Engineer: The target is a DUF3168 domain-containing protein from Proteiniclasticum.

Target sequence: MTIDKFHEWISAALPGTWDIGSLKTGEQRLALYPGRSFINPKGIGQETSYRGHAIRILVHWNKNVLEGQIKAQETYNYIRSATGAIDSKRIIKVDMRDQEAIFMGADDSGVFEFVIDCEIIMER

Starting minibinder: MLEGLTPEEQEAIARAIYRRERRALLLALLHGYDREILIFAIHALTRAYRRFMRRVRRRRRRQ

Analyst: All structures and effects on binding here are computed, not measured.

Engineer: What does glycine in place of the binder's Leu26 do?

Analyst: Predicted affinity decreases sharply. Leu26, in the first helix, rests against target Leu23 and Leu58, and with glycine the binder has no reliable placement. Glycine probably costs both hydrophobic contact and helix stability.

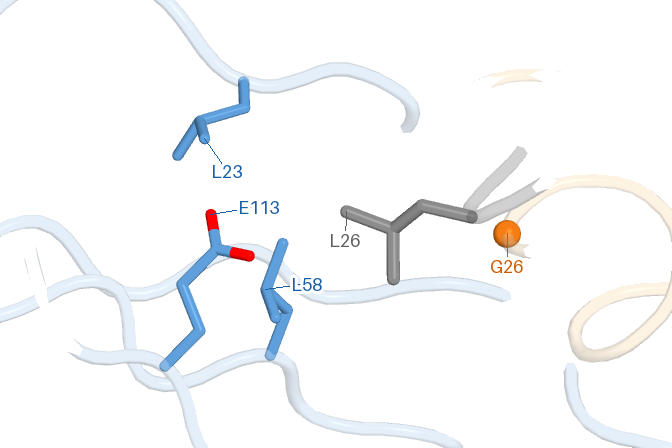
Glycine in place of Leu26 near target Leu23 and Leu58, with the old side chain gray, the new residue orange and the target blue. Dashes in these pictures mark polar contacts in a single prediction; only those that persist from model to model count as bonds in the text.

Engineer: And glutamate in place of Tyr18, with glutamine in place of Ile39?

Analyst: Predicted binding is much weaker. Tyr18 only grazes target Ala106, while Ile39, in the second helix, lies against target Met104. The variant's docking is uncertain, and either mutation could be responsible.

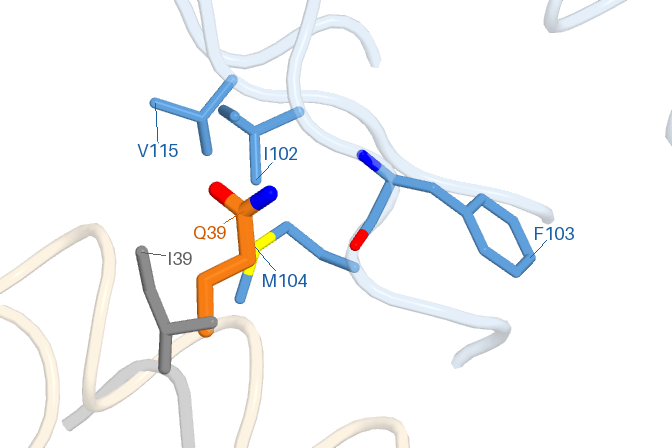
Glutamine in place of Ile39, overlaid on the earlier pose near target Phe103 and Met104.

Engineer: What about aspartate in place of Leu30 and tyrosine in place of Thr46?

Analyst: The pair comes out far ahead in the prediction and becomes the running best. The binder shifts, and Tyr46 reaches target Gly105 and Ala106, where threonine had no steady contact. Asp30 gives up leucine's contacts with target Leu23, Tyr33 and Leu58 and hydrogen-bonds to the backbone of target Arg36, though it sits near the like-charged target Asp117. This trial alone cannot divide the credit.

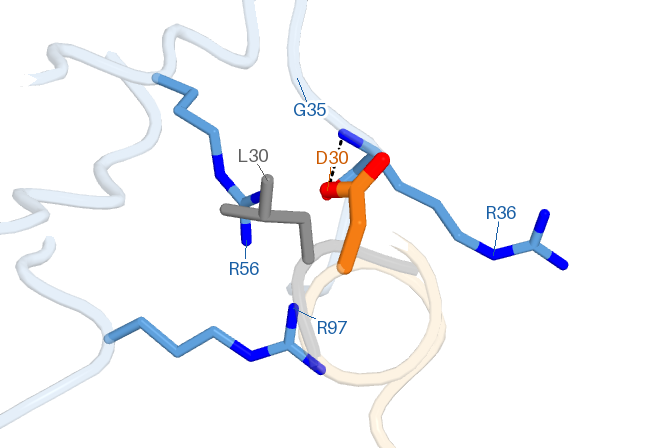
Aspartate in place of Leu30 near target Arg36 and Arg56, with the old binder overlaid on the new pose.

Engineer: On that design, how does arginine in place of Tyr18 fare?

Analyst: It is predicted to destabilize the complex greatly. Tyr18 now hydrogen-bonds to the backbone of target Ala106 and lies along target Asp107 and Asp108. Arginine yields no dependable pose despite those acids, suggesting that the ring's fit matters more than charge.

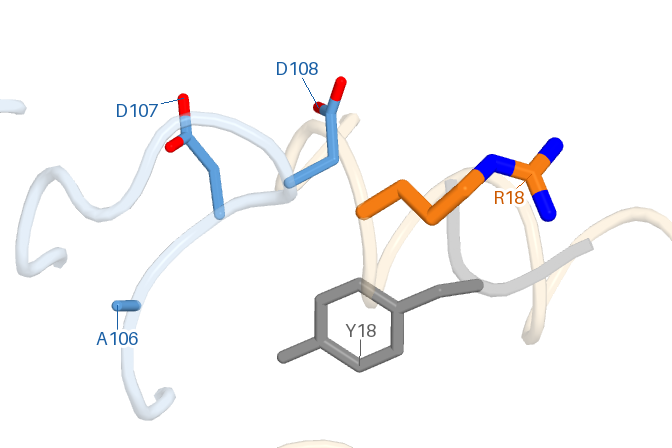
Arginine in place of Tyr18, overlaid on the earlier pose near target Ala106, Asp107 and Asp108.

Engineer: Take glutamine in place of Arg22 and glutamate in place of Ile42.

Analyst: Predicted affinity decreases steeply. Arg22 forms a salt bridge with target Glu113 and hydrogen-bonds to the backbone of target Met104 and Ala106, while Ile42 touches that methionine. No clear binding mode remains. Losing the positive charge or putting an acid against methionine could each explain it.

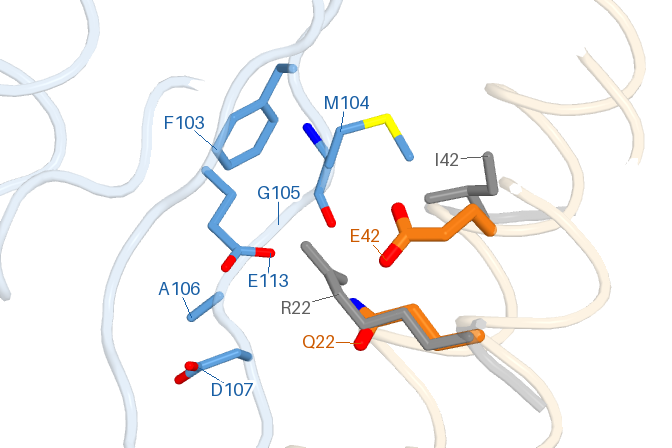
Glutamine in place of Arg22 and glutamate in place of Ile42, overlaid on the earlier pose near target Met104 and Glu113.

Engineer: What of tyrosine in place of Leu26, proline in place of Ile42 and phenylalanine in place of Tyr46?

Analyst: They fall far behind in the prediction. The original residues cover the target strand from Met104 to Ala106, and the variant finds no settled position. Proline may disrupt the second helix, but its effect is not isolated.

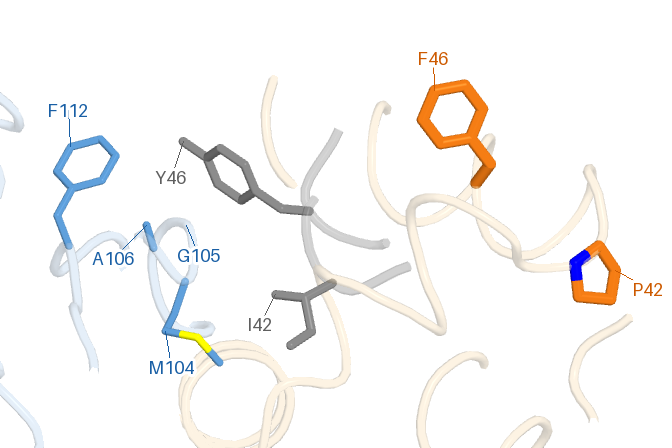
Phenylalanine in place of Tyr46 and proline in place of Ile42, overlaid on the earlier pose near target Met104, Gly105 and Ala106.

Engineer: Suppose we put alanine in place of Tyr18, leucine in place of Arg22 and tyrosine in place of Arg35.

Analyst: Predicted binding is far weaker, and the pose becomes uncertain. Besides removing the Tyr18 ring, this takes away the charges that pair Arg22 with target Glu113 and Arg35 with target Asp98 and Asp117. Any of these losses might contribute.

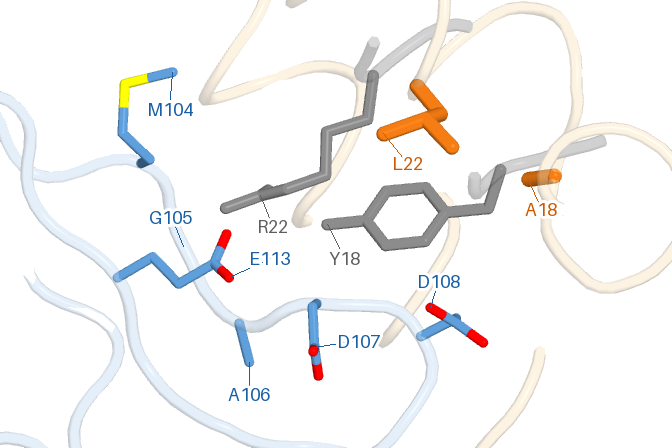
Leucine in place of Arg22 and alanine in place of Tyr18, overlaid on the earlier pose near target Ala106, Asp107 and Glu113.

Engineer: And just alanine in place of Arg22?

Analyst: That alone brings a large decrease in predicted affinity, with no trustworthy docking. Alanine can supply neither the salt bridge to target Glu113 nor the side-chain hydrogen bonds to the target's backbone, so arginine appears to be an anchor.

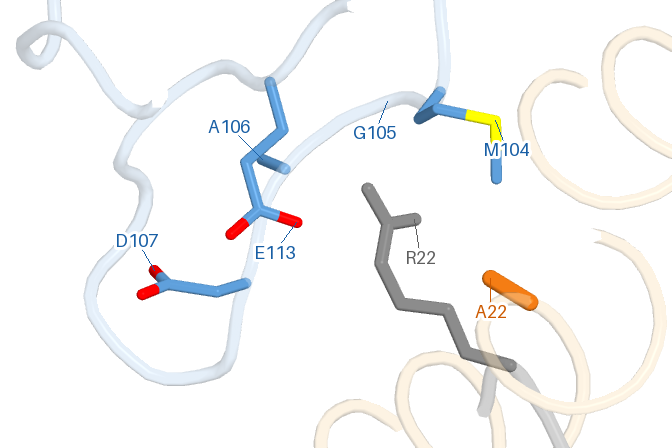
Alanine in place of Arg22 near target Met104, Ala106 and Glu113.

Engineer: How about isoleucine in place of Leu29?

Analyst: Predicted binding is weaker. Both side chains touch target Met104, so the contacts don't explain the difference.

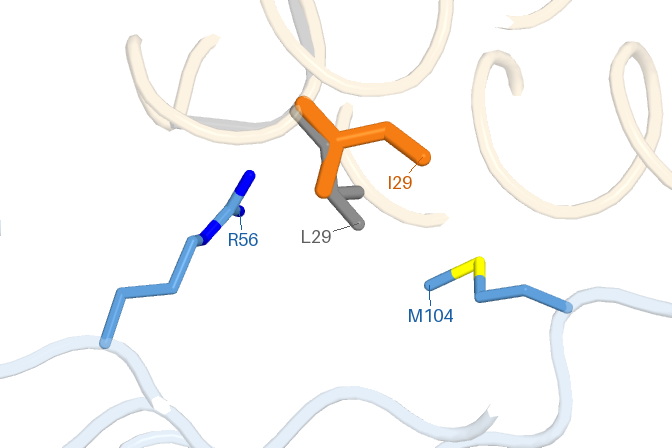
Isoleucine in place of Leu29 near target Arg56 and Met104.

Engineer: What happens with leucine in place of Asp30?

Analyst: Predicted affinity increases, making this the running best. Leucine regains target Leu23, Tyr33 and Leu58, a hydrophobic patch that probably suits it better, and removes the charge near target Asp117. The backbones of binder Leu29 and Gly32 again hydrogen-bond to target Arg56 and Arg36, respectively. Only Tyr46 now differs from the start, so it earns the credit for the earlier gain.

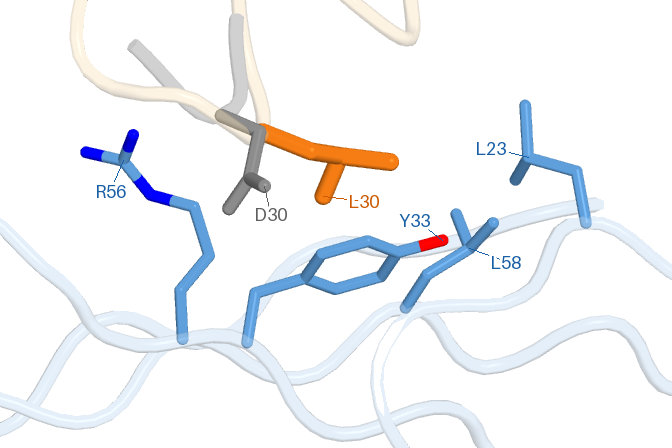
Leucine in place of Asp30 near target Leu23, Tyr33 and Leu58, with the old binder overlaid on the new pose.

Engineer: Consider phenylalanine in place of Arg22, glutamine in place of Arg23 and phenylalanine in place of Tyr46.

Analyst: Together they are predicted to destabilize the complex severely, leaving its arrangement unclear. Binder Arg23 only brushes target Leu23. Losing Arg22's salt bridge is a likely cause, given the alanine result, so this says little about Phe46.

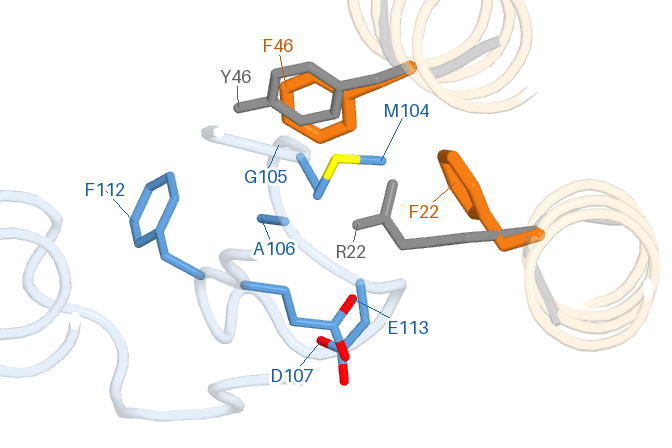
Phenylalanine in place of both Tyr46 and Arg22, overlaid on the earlier pose near target Gly105, Ala106 and Glu113.

Engineer: What about isoleucine in place of Leu30, alanine in place of His31 and glutamine in place of His43?

Analyst: Predicted binding is stronger, and all three carry forward in the running best. Ile30 keeps target Leu23 and Tyr33 but loses target Leu58 and Arg56, and binder Leu29 now leans on that arginine. Ala31 drops histidine's faint contacts, while Gln43 preserves the hydrogen bond to the backbone of target Phe103. The contacts offer no clear cause for the gain.

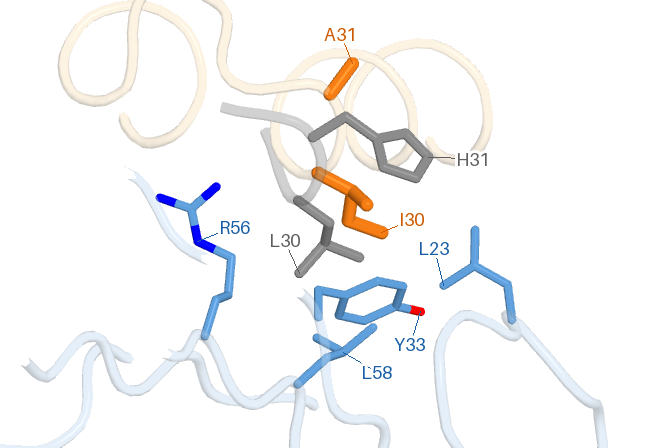
Isoleucine in place of Leu30 and alanine in place of His31 near target Leu23, Tyr33 and Arg56.

Engineer: And phenylalanine in place of Gln43, with phenylalanine in place of Tyr49?

Analyst: This comes out well behind in the prediction. Phe43 touches target Phe103 and Gly105 but cannot make glutamine's hydrogen bond, and Phe49 loses a marginal contact with target Asp108. The binder shifts, and its Leu27 and Ile30 leave target Leu23. The missing hydrogen bond is a plausible cause, though not isolated.

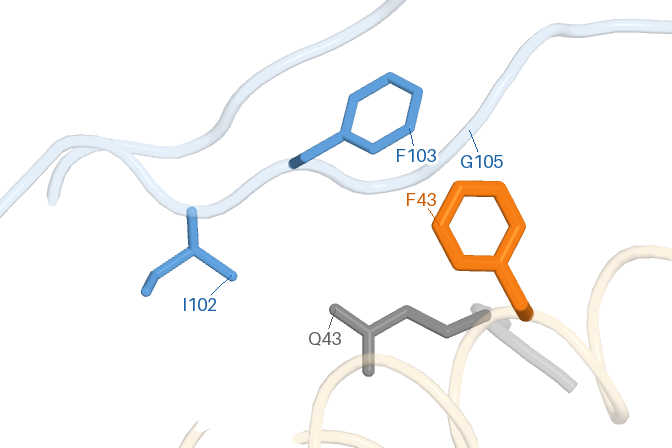
Phenylalanine in place of Gln43 near target Phe103 and Gly105.

Engineer: What do tryptophan in place of Arg19 and leucine in place of Tyr49 do?

Analyst: Predicted affinity decreases greatly, and no convincing pose emerges. Arg19 forms a salt bridge with target Asp108, which Tyr49 hardly reaches. That makes the lost charge the likelier cause.

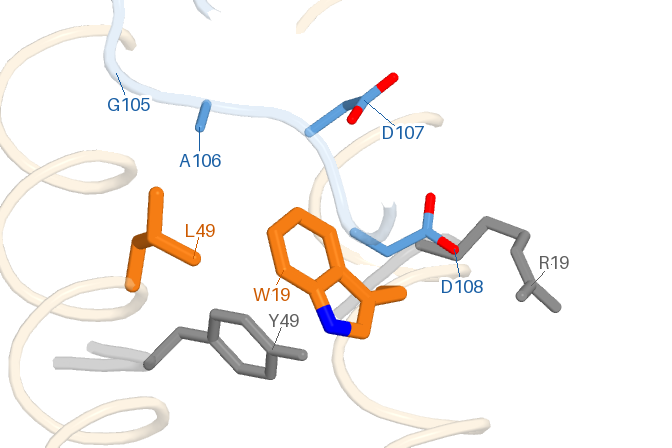
Tryptophan in place of Arg19 and leucine in place of Tyr49, overlaid on the earlier pose near target Asp107 and Asp108.

Engineer: How do arginine in place of Gly32 and leucine in place of Ile42 compare?

Analyst: Predicted binding is much weaker. Leu42 still meets target Met104, but Arg32, in the loop between the helices, loses glycine's backbone hydrogen bond and only skims target Arg36 and Arg56. The turn may need glycine's flexibility, or those arginines may repel another positive charge.

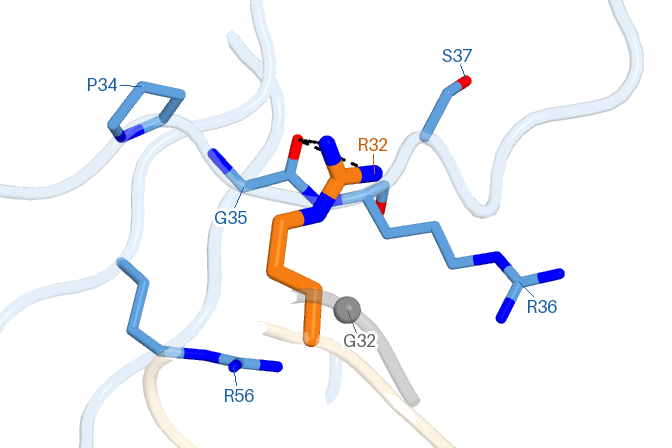
Arginine in place of Gly32 near target Arg36 and Arg56.

Engineer: Take proline in place of Glu36 and valine in place of Tyr46.

Analyst: The variant lands far behind in the prediction. Valine keeps target Phe103 and Gly105 but misses Ala106, and binder Arg15 and Tyr18 lose contact with target Asp108. Pro36 gives up a slight contact with target Arg97 and may strain the helix, so the smaller residue at 46 need not be the whole cause.

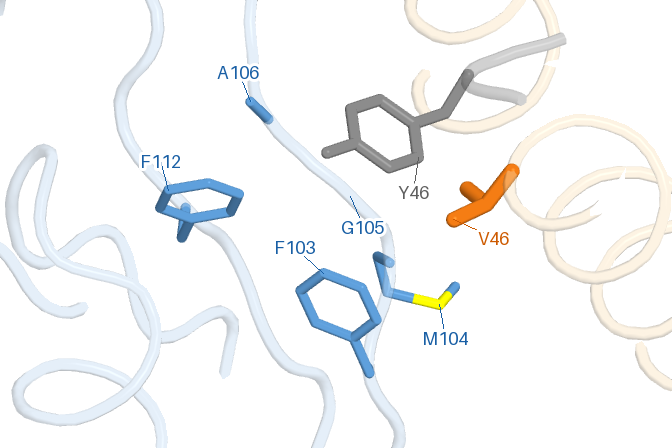
Valine in place of Tyr46 near target Phe103, Gly105 and Ala106.

Engineer: And lysine in place of Arg35, with aspartate in place of Tyr46?

Analyst: These are predicted to destabilize the complex substantially, and the binder's placement is unresolved. Lysine keeps the charge but may not span target Asp98 and Asp117 as arginine does. Aspartate removes the ring that covers target Phe103 to Ala106. Either could matter.

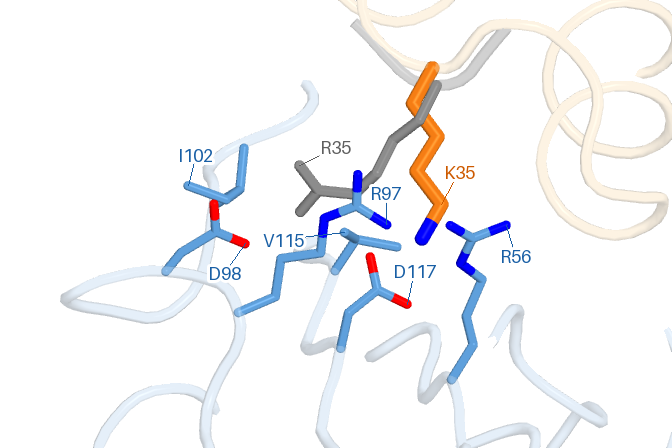
Lysine in place of Arg35, overlaid on the earlier pose near target Asp98 and Asp117.

Engineer: Which design is best overall?

Analyst: The one carrying Ile30, Ala31, Gln43 and Tyr46, which has a confidently modelled interface and far stronger predicted binding than the start.

Final sequence: MLEGLTPEEQEAIARAIYRRERRALLLALIAGYDREILIFAIQALYRAYRRFMRRVRRRRRRQ

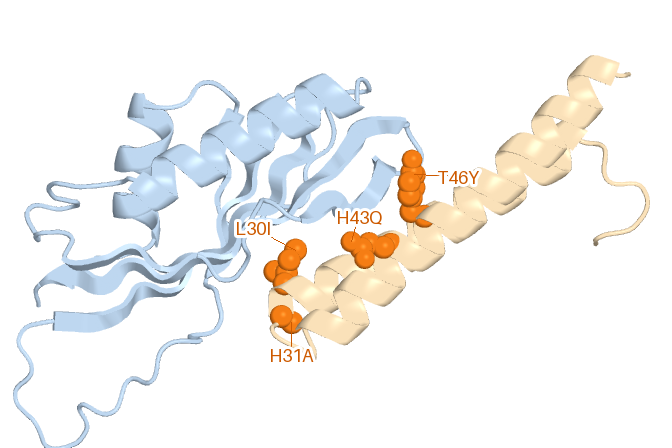
The final complex, with the target pale blue, the binder pale orange and side chains that differ from the start as orange spheres.

Engineer: What does this target want from a binder?

Analyst: The predictions favor covering the target strand from Phe103 to Ala106. The best-supported binder residues are Tyr46 over that strand, Tyr18 beside target Asp107 and Asp108, and Arg22 pairing with target Glu113. They also favor leucine at binder positions 26 and 29, and a hydrophobic residue at 30 against target Leu23 and Tyr33.

With less certainty, since these changed only in combination, they favor Arg19 and Arg35 facing the target's aspartates, hydrophobic residues at 39 and 42 against target Met104, a hydrogen-bonding side chain at 43 and glycine at 32. They argue against neutralizing those arginines, shrinking Tyr46, placing acids on hydrophobic patches and putting glycine or proline within the helices.